Researcher: The target is the transglycosylase SLT domain-containing protein from the Terrabacteria group, possibly just one domain of it: MQDLIRGAFQPLGDGAVNWAEKIAWCESRYDPNAVNSESDAAGLFQFLPSTWAGTPFASASPFDPSANAHAAAWLLQTYGPNQWECNGVVSG

The starting nanobody, numbered sequentially along its chain, is: QVQLVESGGGLVQPRGSLRLSCAASGFTVGRYFTSWYRQAPGKEREMVSTIVPNGDYTNYSDSVKGRFTISRDNAKNTVYLHMNSLKPEDTAVYYCNANLPGGSPWGQGTQVTVSS

How does it sit?

Modeller: All structures and outcomes here come from prediction, not from measuring affinity. In CDR1, F33 lies against target F57, A73 and W74, while R31 and Y32 meet target Q77. CDR2 and nearby framework cover target P11, H70 and the P56–S59 loop. In CDR3, N99 hydrogen-bonds to target Q77 and T78. Each variant is compared with the template, the best design so far.

Researcher: How does R31S+F33N alter recognition of the target?

Modeller: Predicted recognition worsens sharply, with no reliable pose. Asparagine probably cannot replace the ring against target F57 and W74, though R31S may contribute.

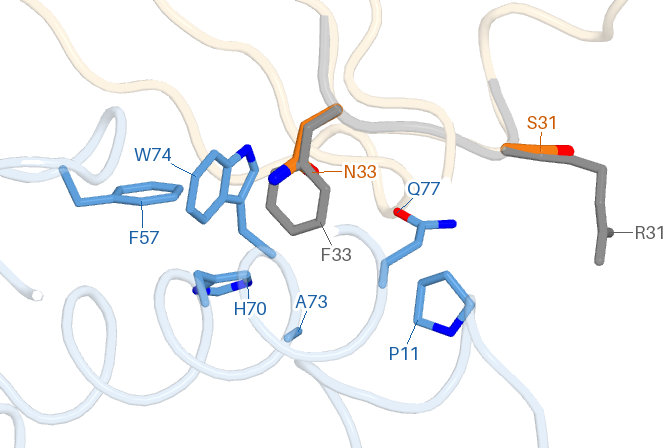
R31S+F33N on the template's pose near target F57, W74 and Q77, with old side chains gray, new ones orange and target residues blue. In every panel, a dashed line is a polar contact in that particular model; the text follows the consensus of the predictions, so the two can differ.

Researcher: Is binding better after F33Y+N99S+P101L?

Modeller: Better, the model predicts, and this becomes the template. Y33 keeps the ring contacts and adds hydrogen bonds to target H70's side chain and backbone. S99 retains only the bond to target Q77, L101 reaches target Y79, and G102 pairs backbones with target T78. The credit can't be divided.

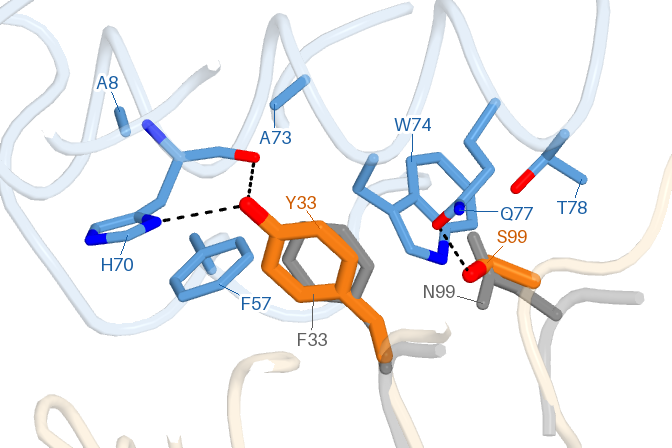
F33Y and N99S near target H70, W74 and Q77.

Researcher: Does Y33M+L100G gain or lose affinity?

Modeller: It loses much predicted affinity, and no dependable pose emerges. Methionine lacks Y33's ring and hydroxyl. L100 only grazes the target, but glycine might loosen CDR3.

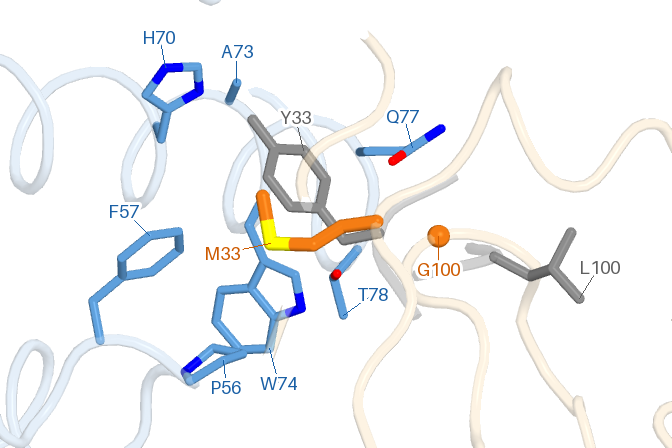
Y33M+L100G near target H70, W74 and T78.

Researcher: Does S35T make the binder less sticky?

Modeller: No, stickier in the prediction, so it joins the template. CDR1's S35 only brushes target P56; threonine rests against it, its extra methyl plausibly filling a gap. Binder T50 also gains contact with target F57.

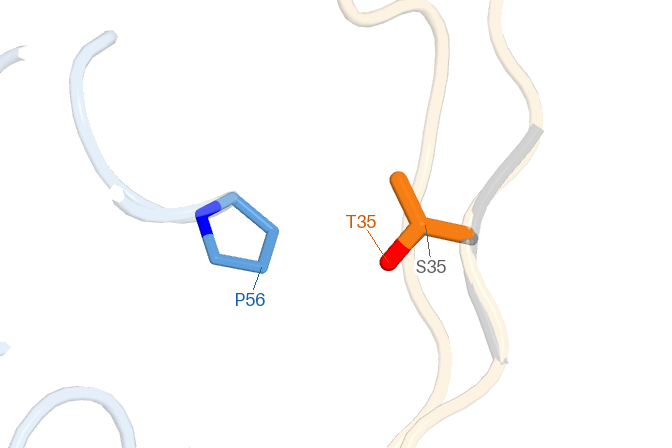
S35T beside target P56.

Researcher: What would you anticipate from Y33R+T35E?

Modeller: A steep predicted decline, with no settled pose. Both put charges where the template meets target P56, F57 and W74, and burying them is probably costly.

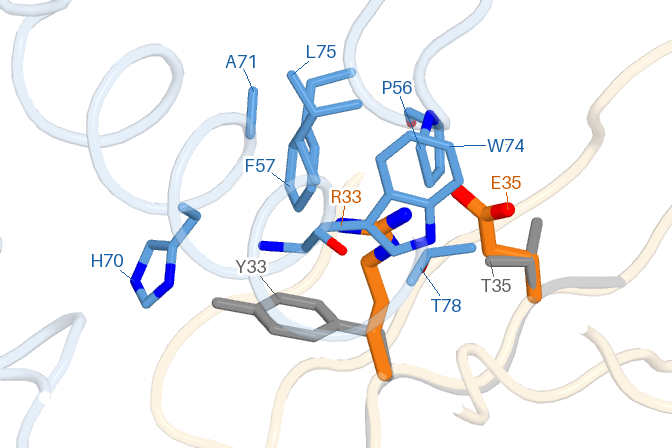
Y33R+T35E on the template's pose near target P56, F57 and W74.

Researcher: What does S99L+L100R+G102K do to recognition?

Modeller: Modelled recognition is far worse, without a trustworthy pose. Leucine cannot make S99's hydrogen bond to target Q77, and replacing G102 may disturb the backbone pairing with target T78.

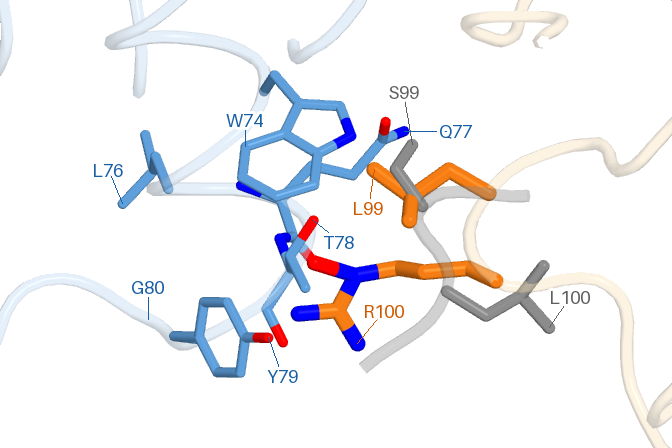
S99L and L100R near target W74, Q77 and T78.

Researcher: Is binding better with S99A?

Modeller: No, it's predicted to be worse. Alanine touches target Q77 but cannot hydrogen-bond through its side chain. Y33's backbone gains a bond to that glutamine, apparently too little to replace the serine hydroxyl.

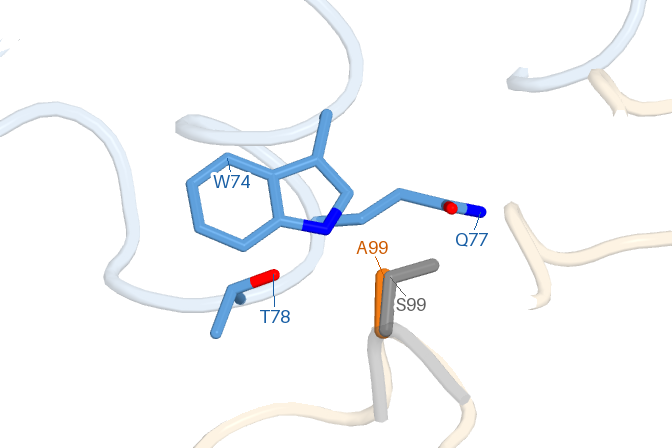
S99A beside target W74, Q77 and T78.

Researcher: Does affinity rise or fall with S99Y+L101R+G102N?

Modeller: Computed affinity falls a long way. Y99 lies against target P56 and W74 instead of bonding to target Q77. R101 trades target Y79 for a bond to target Q77's backbone, and N102 has no stable contact. Binder R31 and Y32 lose target Q77, and Y33 loses its bond to target H70's side chain, suggesting the binder shifts.

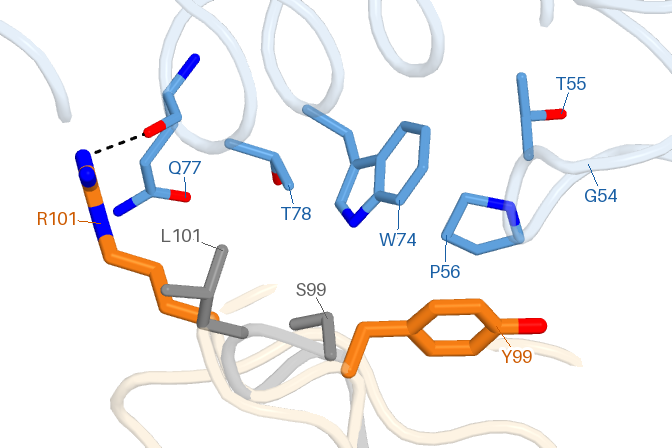
S99Y and L101R near target P56, W74 and Q77, with the template laid onto the new pose.

Researcher: Is P53L+S99I less sticky?

Modeller: Yes, far less by prediction, and the pose is unresolved. Isoleucine swaps the hydroxyl that bonds target Q77 for branched bulk. Losing P53, which meets target P11, could also reshape CDR2.

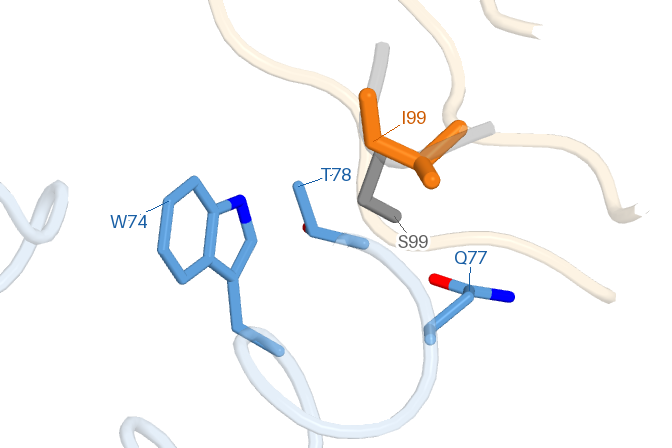
S99I near target W74, Q77 and T78.

Researcher: What do you expect from N54K+Y57D?

Modeller: A predicted improvement, making this the template. In CDR2, K54 leans on target P11, which N54 only skims in the preceding template. D57 gives up the tyrosine's contacts with target F57, S66 and A67 but hydrogen-bonds to target H70. Either substitution could be responsible.

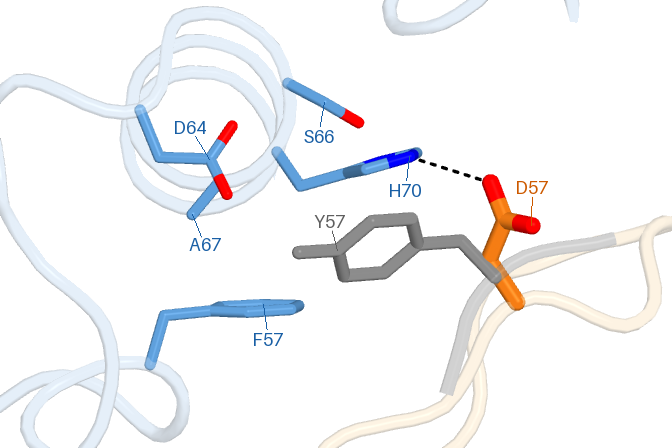
Y57D near target F57, S66 and H70.

Researcher: How does V52S affect recognition?

Modeller: Predicted recognition worsens. Valine sits against target H70, which serine hardly reaches. That loss seems to outweigh new contacts from binder D57 to target S66 and H70, and from binder L101 to target Q77.

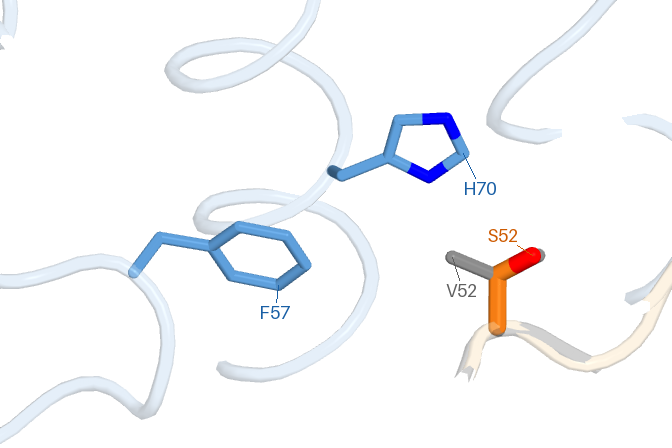
V52S beside target F57 and H70.

Researcher: Does Y32V+D57N bind better?

Modeller: No, worse in the model. V32 still touches target Q77, but neutral N57 loses the aspartate's hydrogen bond to target H70. That is the likelier cause, though it isn't isolated.

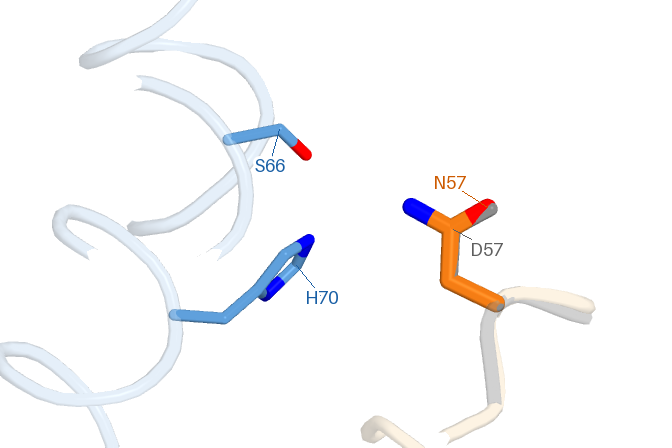
D57N beside target S66 and H70.

Researcher: Is affinity gained or lost with Y33F+T35S+S99L?

Modeller: Much is lost in the prediction, and no credible pose remains. The reversions remove Y33's bonds to target H70 and T35's fit against target P56. Yet the starting design docks with F33 and S35, which casts suspicion on L99.

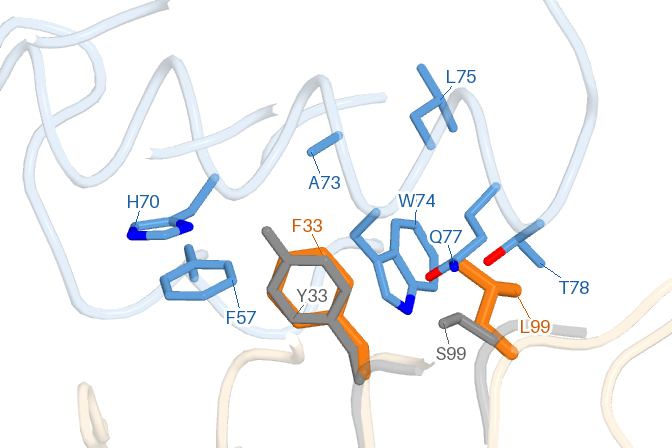
Y33F and S99L on the template's pose near target H70, W74 and Q77.

Researcher: Does V52S+D57Y reduce stickiness?

Modeller: No, it's modelled as stickier and becomes the template. Y57 again covers target F57, S66, A67 and H70, and L101 pairs backbones with target Q77. S52 still hardly reaches target H70. Since V52S alone is worse, tyrosine beats aspartate alongside S52, perhaps by supplying the packing that valine no longer provides.

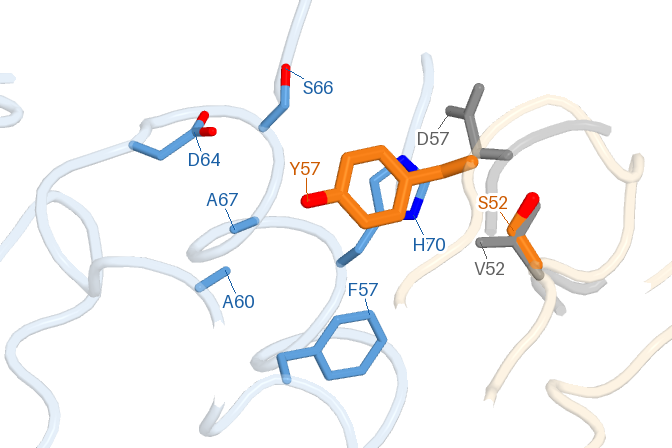
V52S+D57Y near target F57, S66, A67 and H70.

Researcher: What outcome do you anticipate for Y33H?

Modeller: A predicted decline. Histidine keeps target A73 and W74 and bonds to target Q77, but loses target F57 and H70, while binder Y32 slips off target Q77. The smaller ring seems unable to span the site.

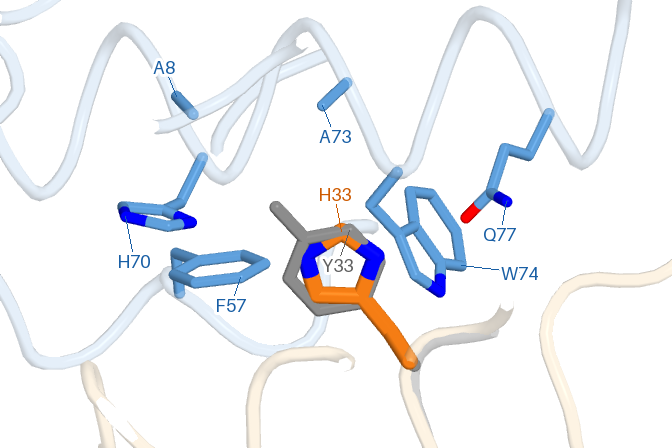
Y33H near target F57, H70, W74 and Q77.

Researcher: How does Y33L+S99W change recognition?

Modeller: It worsens greatly in the model, with no convincing pose. Leucine cannot reproduce Y33's bonds to target H70, and tryptophan probably crowds S99's place beside target W74 and Q77.

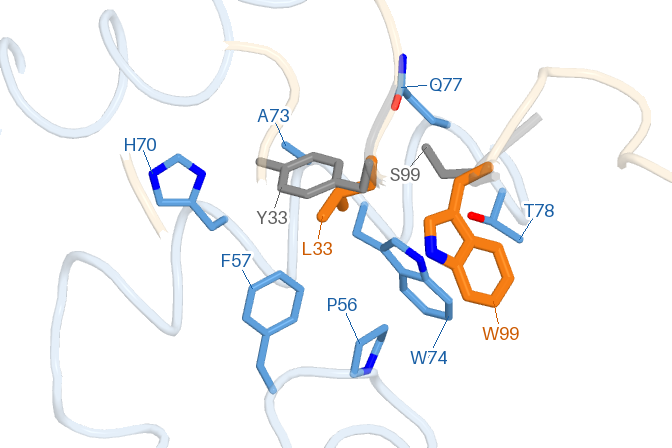
Y33L+S99W on the template's pose near target H70, W74 and Q77.

Researcher: Is binding better after Y32L+T50W+S99Y?

Modeller: No, the prediction is far worse and the pose undetermined. Large rings replace T50, against target P56 and F57, and S99, against target W74. Crowding is plausible, although leucine also replaces Y32 beside target Q77.

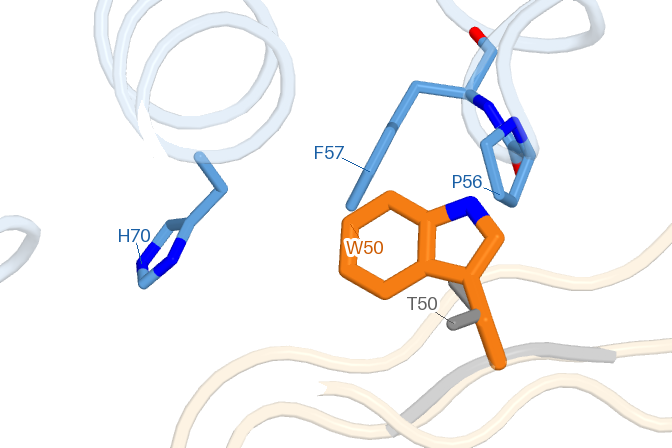
T50W on the template's pose near target P56, F57 and H70.

Researcher: Does Y32L+Y57R gain affinity or lose it?

Modeller: Predicted affinity drops heavily, leaving no reliable pose. Arginine offers neither tyrosine's ring nor aspartate's hydrogen-bond acceptors to target H70, but Y32L, beside target Q77, may share the blame.

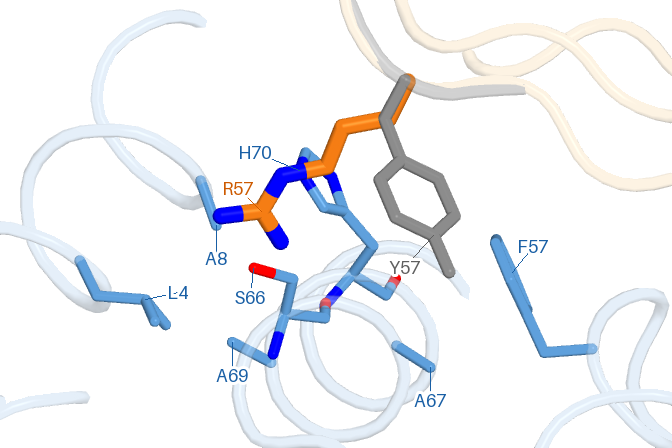
Y57R on the template's pose near target F57, S66 and H70.

Researcher: Which design is best overall?

Modeller: The one carrying F33Y+S35T+V52S+N54K+N99S+P101L, predicted to bind far better than the start, with a confidently modelled interface: QVQLVESGGGLVQPRGSLRLSCAASGFTVGRYYTTWYRQAPGKEREMVSTISPKGDYTNYSDSVKGRFTISRDNAKNTVYLHMNSLKPEDTAVYYCNASLLGGSPWGQGTQVTVSS

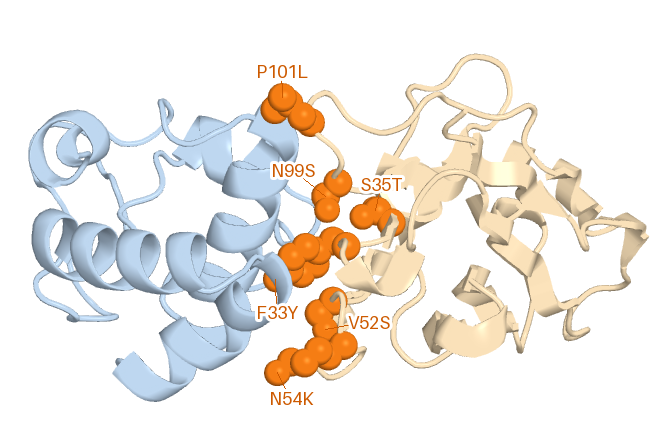
The final complex, target pale blue and binder pale orange, with side chains that differ from the start as orange spheres.

Researcher: What does this target want from a binder?

Modeller: The predictions favor tyrosine at binder position 33, spanning target F57, A73 and W74 while hydrogen-bonding to target H70. They favor a small polar residue at 99, serine bonding to target Q77, and threonine at 35 against target P56. At 57, tyrosine is preferred when 52 is serine, while aspartate also serves alongside V52 and K54.

Around that core, the best design holds target P11 with P53 and K54, and the target's P56–S59 loop with M47, T50, N59 and Y60. R31 and Y32 meet target Q77, while L101 and G102 pair with the backbone of target Q77 and T78, the leucine also touching target Y79.

The predictions disfavor bulky residues at 99 and non-aromatic ones at 33. Charge at 35, tryptophan at 50 and arginine at 57 also look risky, although all of these appear only in combination with other substitutions.